# A minibinder against PuuR, position by position

The target was the HTH-type transcriptional regulator PuuR from *Escherichia coli*: MSDEGLAPGKRLSEIRQQQGLSQRRAAELSGLTHSAISTIEQDKVSPAISTLQKLLKVYGLSLSEFFSEPEKPDEPQVVINQDDLIEMGSQGVSMKLVHNGNPNRTLAMIFETYQPGTTTGERIKHQGEEIGTVLEGEIVLTINGQDYHLVAGQSYAINTGIPHSFSNTSAGICRIISAHTPTTF

The starting design was an 82-residue minibinder: SRAEALRAMRELAKEFLAPRGVDFTDEELTIEDLFGLADPMNKHYVRQGDKEAARRIFRLREEFADTPEGKAFNREYLAALR

The two are predicted to dock like this:
Amino acid sequence: MSDEGLAPGKRLSEIRQQQGLSQRRAAELSGLTHSAISTIEQDKVSPAISTLQKLLKVYGLSLSEFFSEPEKPDEPQVVINQDDLIEMGSQGVSMKLVHNGNPNRTLAMIFETYQPGTTTGERIKHQGEEIGTVLEGEIVLTINGQDYHLVAGQSYAINTGIPHSFSNTSAGICRIISAHTPTTF
Amino acid sequence: SRAEALRAMRELAKEFLAPRGVDFTDEELTIEDLFGLADPMNKHYVRQGDKEAARRIFRLREEFADTPEGKAFNREYLAALR
């Protein structure tokens, strides 16, 4: 029977020791007292997030690294059903993410549905690529201020680091399937 | 709105942190804290099938994508993929 303790003290102690630091030296570097580090490592007190961050800075770790779980023990989901899709959109623009349970995936695929008269608004500013195909209806893709009209059966490829938006200016629903890298989710 | 995205993400982060032994009684989680937690929280809640939690995390990233914190997060994420 495995018990995955969530309390941070043991993990913090192991990290400190891997860095070759005594509790005293870690206290000096973090601006905490030796007593504070000892009580935190024994899980006798729950550290404030700000106190935890002082320790992590000394150890060269981010919050993300410290709270990252090991690779998941289960196999990724191979077949992803429509009911398994993750809604990421807002009213009027549905964006259903295909996610296979792998936290380290490098591709995102999204089923997008635009109600008439809706828009993503201008999107920017992370490096990446998006490709997509209009499955139904029509859409206006604006890239760096220039409009491109697409209808069902047409595809696009864009650099997502350039300002862009998708707008359904028609009276009908538009459906798009798109793939993105790197994932923002 | 940004305010709504912040409030929702802060509530979710507190749910994530409480069983993990972090005290947040007397402090408010900052934008930097929330972005630092976004990736492990997303993996945790997606693994549990919690679609609403995943949506809240995505909304934070979307609403703050053009801020220093959002850009720093995206830069670290891209570096990890390479």

All structures and binding outcomes here were computed by a model, and none was measured experimentally.

The binder's first two helices and their connecting loop met target S46 to Q53 and L63 to F67. Helices 3 and 4 reached the target's region around M88 and its tail, P182 to F185. Each design was made from the best design so far and compared with it.

## The connecting loop and the middle helices

The first edit, D23→T, replaced a loop aspartate that rested against target S46 and shared a backbone hydrogen bond with target P47. The prediction was essentially unchanged, so the start was retained. The binder shifted, and T23 added a backbone bond to target I49 while binder E27 lost its bonds nearby, perhaps an even trade.

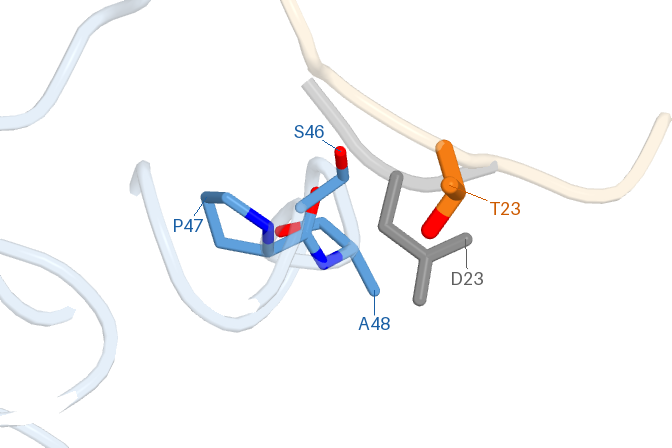
D23→T beside target S46, P47 and A48 (blue), with the old side chain (gray) overlaid on the pose of the new one (orange). In every panel, a dashed line is a polar contact in that particular model; some don't hold up in repeat predictions, and the text doesn't count them.

F58→Q changed a helix 3 ring lying against target M88 and F185. This was a poorer predicted binder. It could not be placed reliably, so the cost of losing nonpolar contact or of introducing glutamine remained uncertain.

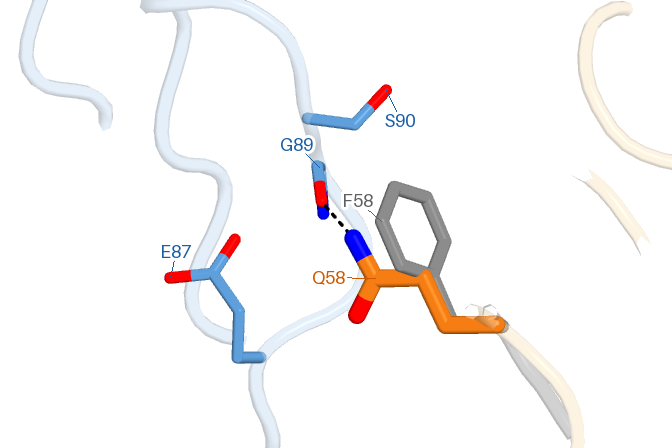
F58→Q in overlay, near target E87, G89 and S90.

In helix 2, R47→K replaced the salt-bridge partner of target E69. The design came out about level. Lysine paired with target D74 instead, so one charge pair plausibly stood in for another.

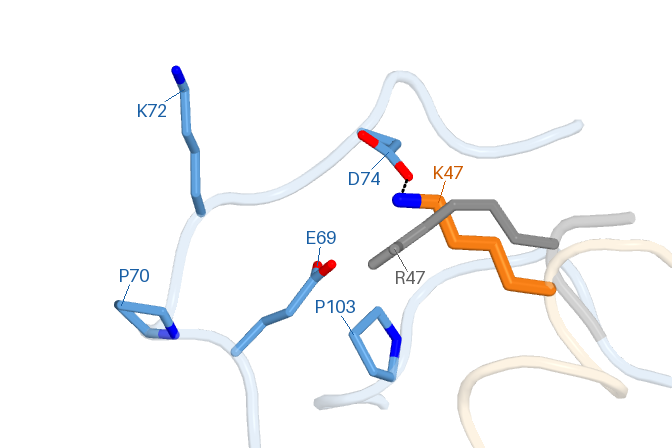
R47→K with target E69, P70, K72, D74 and P103.

L37→W, also in helix 2, changed a leucine nestled against target L63 and F67. The edit was expected to reduce affinity sharply. No dependable pose emerged, but the much larger indole probably could not fit where leucine had.

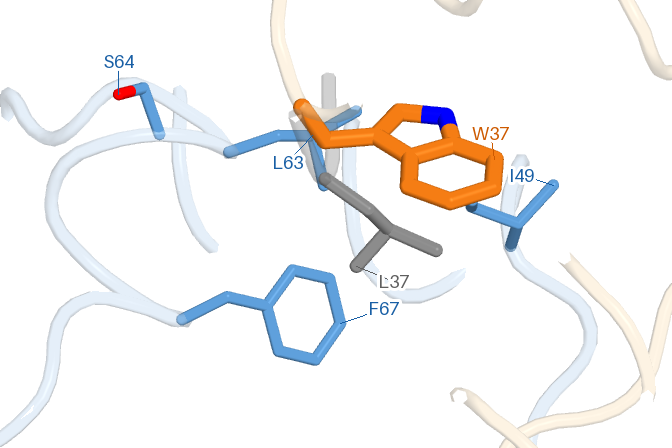
L37→W among target I49, L63, S64 and F67.

A turn earlier, D33→T replaced an aspartate hydrogen-bonded to target Q53. It came out ahead in the prediction and became the best design so far. Threonine kept the bond and also leaned against Q53, while binder V22 reached target L52 and binder E28 engaged target I49 and S50. A hydroxyl paired with a methyl group may have served both bonding and packing.

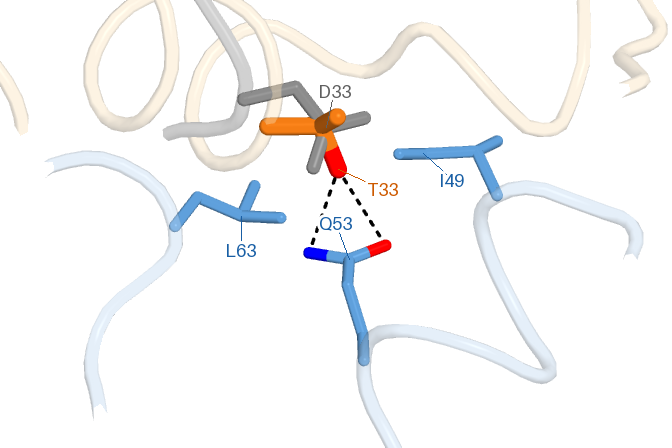
D33→T with target I49, Q53 and L63.

## The face toward the target's tail

Y77→L exchanged a helix 4 tyrosine that now touched target T184. Predicted binding hardly moved. Leucine settled against target M88 and F185, apparently an equivalent resting place.

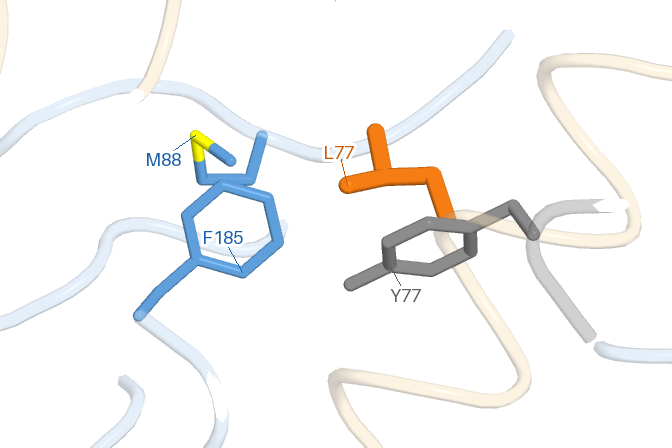
Y77→L in overlay, beside target M88 and F185.

In helix 3, R61→M replaced an arginine that only grazed target F185. The design was neither a better nor a poorer predicted binder. Methionine lay against target T184 and F185 in a shifted pose, suggesting that extra packing on the tail was worth little.

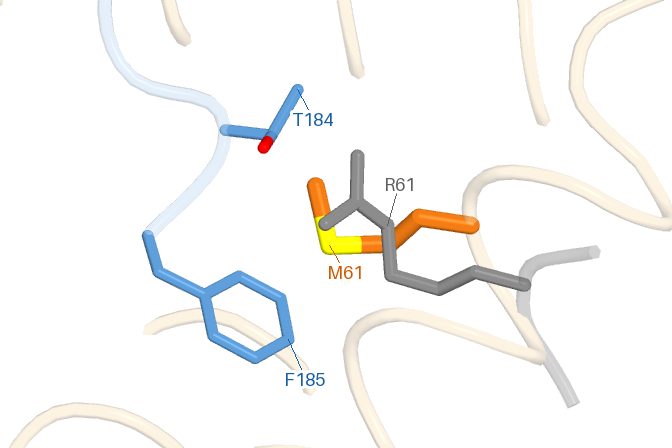
R61→M next to target T184 and F185.

The next design combined K43→R, Y77→L and L78→R. Binder K43 had no consistent partner, Y77 touched target T184, and L78 brushed target H126. Expected affinity stayed about the same. As the pose moved, R43 hydrogen-bonded to target S68 and N104, and R78 to the backbone of target Q127, while L77 only skimmed the tail. Binder V22 left target L52, possibly offsetting the new bonds.

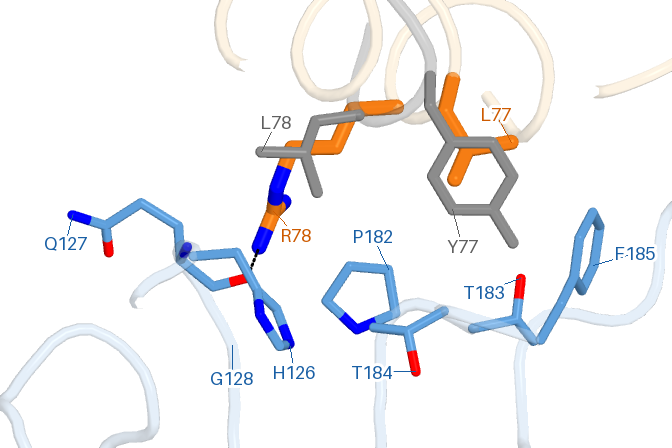
L78→R and Y77→L near target H126, Q127 and P182 to F185.

## The loop and the outer helices

E28→L changed the loop glutamate that touched target I49 and hydrogen-bonded to target S50. The prediction was a near tie. Leucine made no lasting contact, but the binder shifted and its F24 met target I49, which may have compensated.

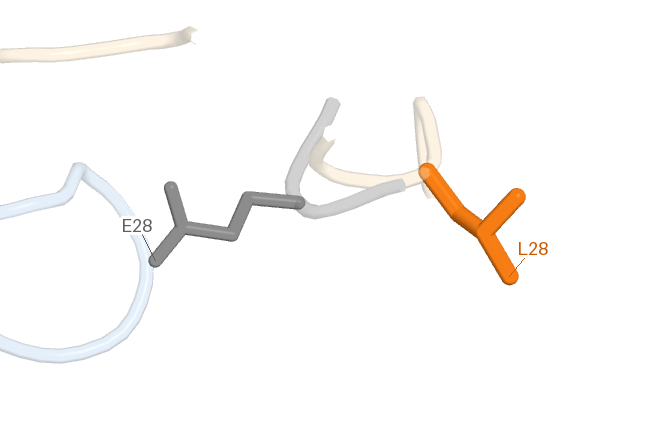
E28→L in overlay, with no target residue close enough to draw.

K51→N, Y77→T and L81→W were made together. Binder K51 had bonded to the backbone of target L85, Y77 touched target T184, and L81 lacked a regular partner. Predicted affinity was little changed. In a shifted pose, N51 bonded to the backbone of target E87, T77 grazed target H126, and W81 spread across a patch including target M88, M95, I110 and F185. The contacts did not explain why such broad packing brought no gain.

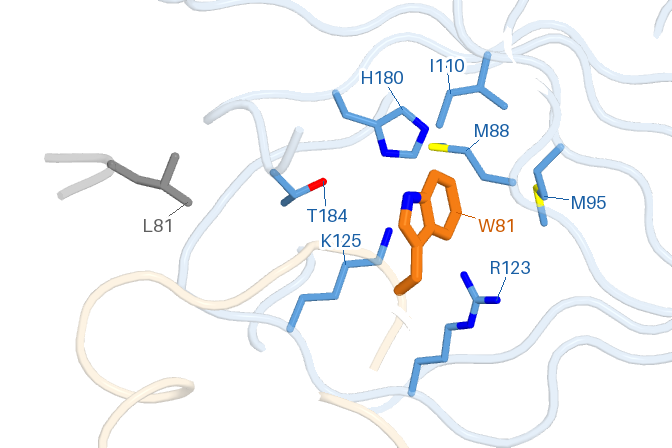
L81→W in overlay, among target residues including M88, M95, I110 and H180.

In helix 1, F16→W enlarged a ring resting on target F67. This design also came out level in the prediction. Tryptophan kept that contact, although the binder moved and its L17 lost touch with F67. Either aromatic side chain seemed acceptable.

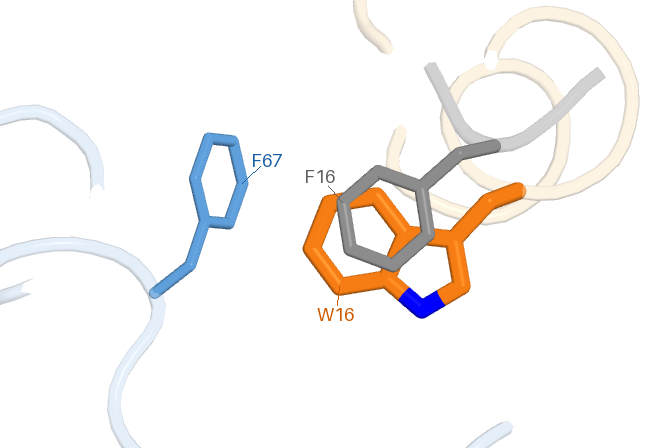
F16→W beside target F67.

Another design joined D23→T, N42→I and F58→R. Binder D23 shared backbone bonds with target P47 and I49, while N42 and F58 only brushed target F185 and M88, respectively. The combination was expected to enhance affinity, and all three edits joined T33 in the best design so far. The pose shifted, and T23 kept the backbone pairing and bonded to the backbone of target A48. Neither I42 nor R58 had a stable partner. No single edit could be credited, and D23→T alone had been neutral earlier, but position 58 evidently did not need a ring in this setting.

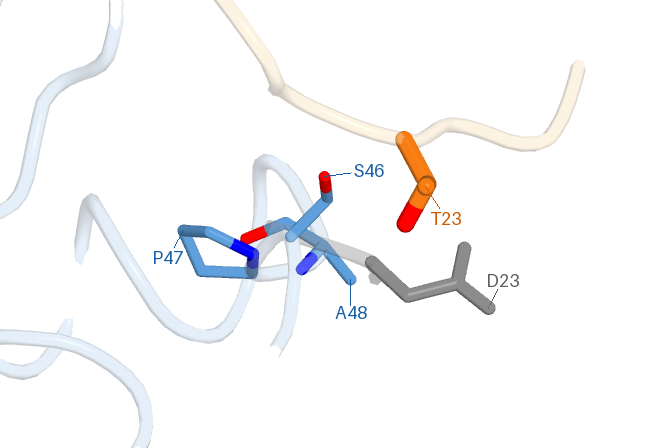
D23→T with target S46, P47 and A48.

P19→L replaced a loop proline in glancing contact with target S2, D3 and L6. Modelled binding held steady. Leucine reached target M1, and a probably mobile chain end would offer little grip.

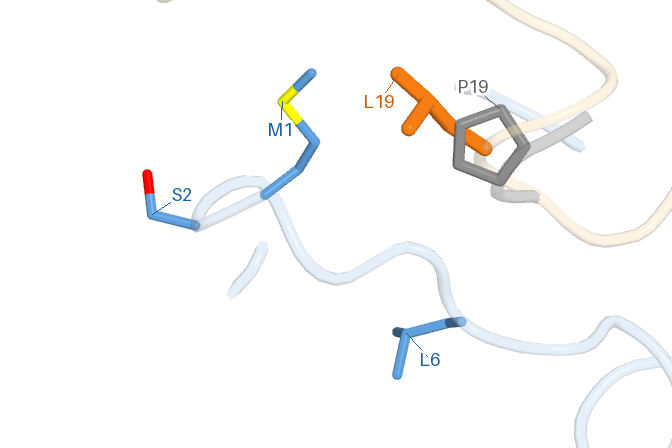
P19→L near target M1, S2 and L6.

R58→Q, N74→A and A80→S came next. Binder R58 had no fixed partner, N74 grazed target G89, and A80 skimmed target T184 and F185. The design came out behind in the prediction. None of the new residues held a contact, and binder Y77 and L81 left target M88 as the pose shifted. That lost packing was a plausible cause, though not traceable to one edit.

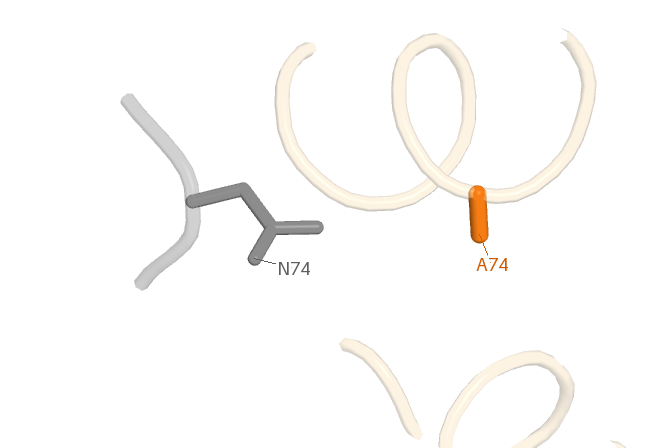
N74→A in overlay, with no target residue within drawing range.

## Around target I49, F67 and R123

F24→A shortened a loop residue that made only marginal contact with target I49. The result was a slightly better predicted binder and became the best design so far. Alanine sat against I49, and binder V22 regained target L52. The smaller side chain may have let the loop settle closer.

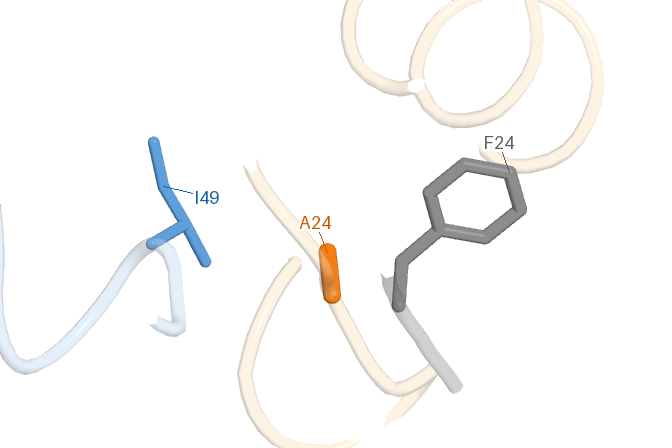
F24→A beside target I49.

In helix 2, P40→H replaced a proline seated on target S64 and F67. It fell far behind in the prediction. Histidine kept those contacts, hydrogen-bonded to S64 and reached target S68, so the contacts alone did not explain the loss. Proline's compact shape or its backbone constraint may have mattered.

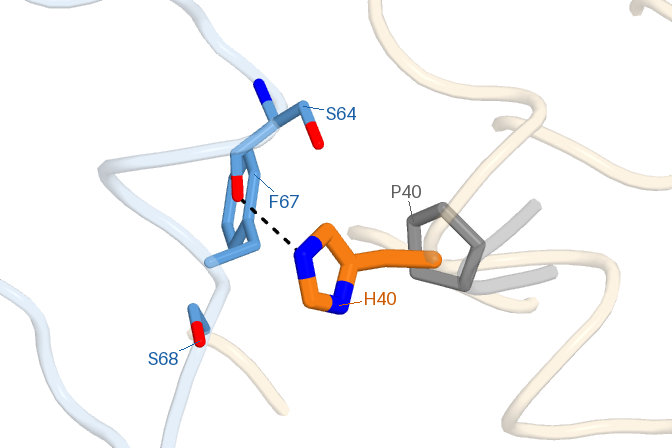
P40→H in overlay, with target S64, F67 and S68.

T23→I changed the loop residue paired with the backbone of target P47 and I49. Expected affinity was much the same. Isoleucine preserved the pairing and touched target S46. Aspartate, threonine and isoleucine had all supported these bonds, suggesting that the main chain did most of the work.

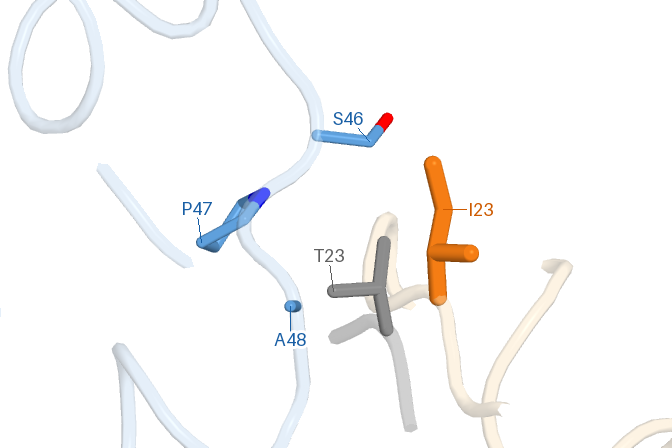
T23→I alongside target S46, P47 and A48.

In helix 4, A79→E replaced an alanine just within reach of target R123. The prediction showed no clear difference. Glutamate formed a salt bridge with R123 in a shifted pose, but the cost of stripping water from both charges may have cancelled the benefit.

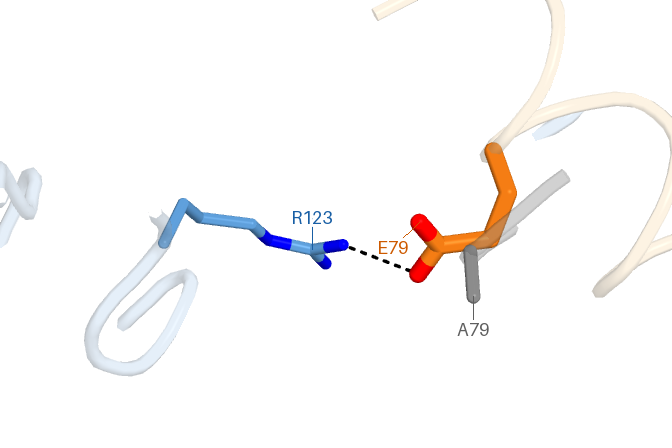
A79→E with target R123.

## The whole interface

The best design overall carried D23→T, F24→A, D33→T, N42→I and F58→R. It was a far better predicted binder than the start, with a confidently modelled interface.

Its sequence was: SRAEALRAMRELAKEFLAPRGVTATDEELTIETLFGLADPMIKHYVRQGDKEAARRIRRLREEFADTPEGKAFNREYLAALR

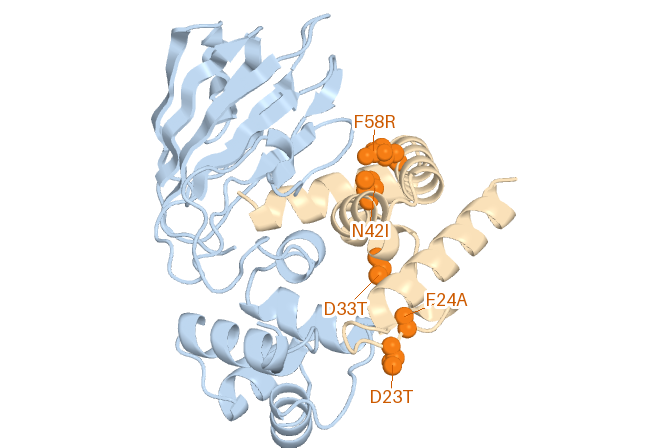
The final complex, with the target pale blue, the binder pale orange and side chains that differ from the start as orange spheres.

The predictions favored a close-fitting nonpolar surface over target I49, L52, L63 and F67, supplied by binder F16, L17, V22, A24, L37 and P40. Position 16 accepted either aromatic residue tried, 24 slightly preferred alanine, and 37 and 40 did best as leucine and proline. Backbone bonds from binder G21, T23 and G36 framed this patch, and threonine at 33 suited target Q53. Binder Y77, L78, L81 and R82 covered a second patch around target M88 and M95, although helix 4 had tolerated varied side chains in earlier poses.

The predictions argued most strongly against bulky replacements at binder positions 37 and 40. Both designs with glutamine at 58 also fell behind, one of them with other edits. Adding salt bridges or packing at the edges of the site generally brought no predicted gain.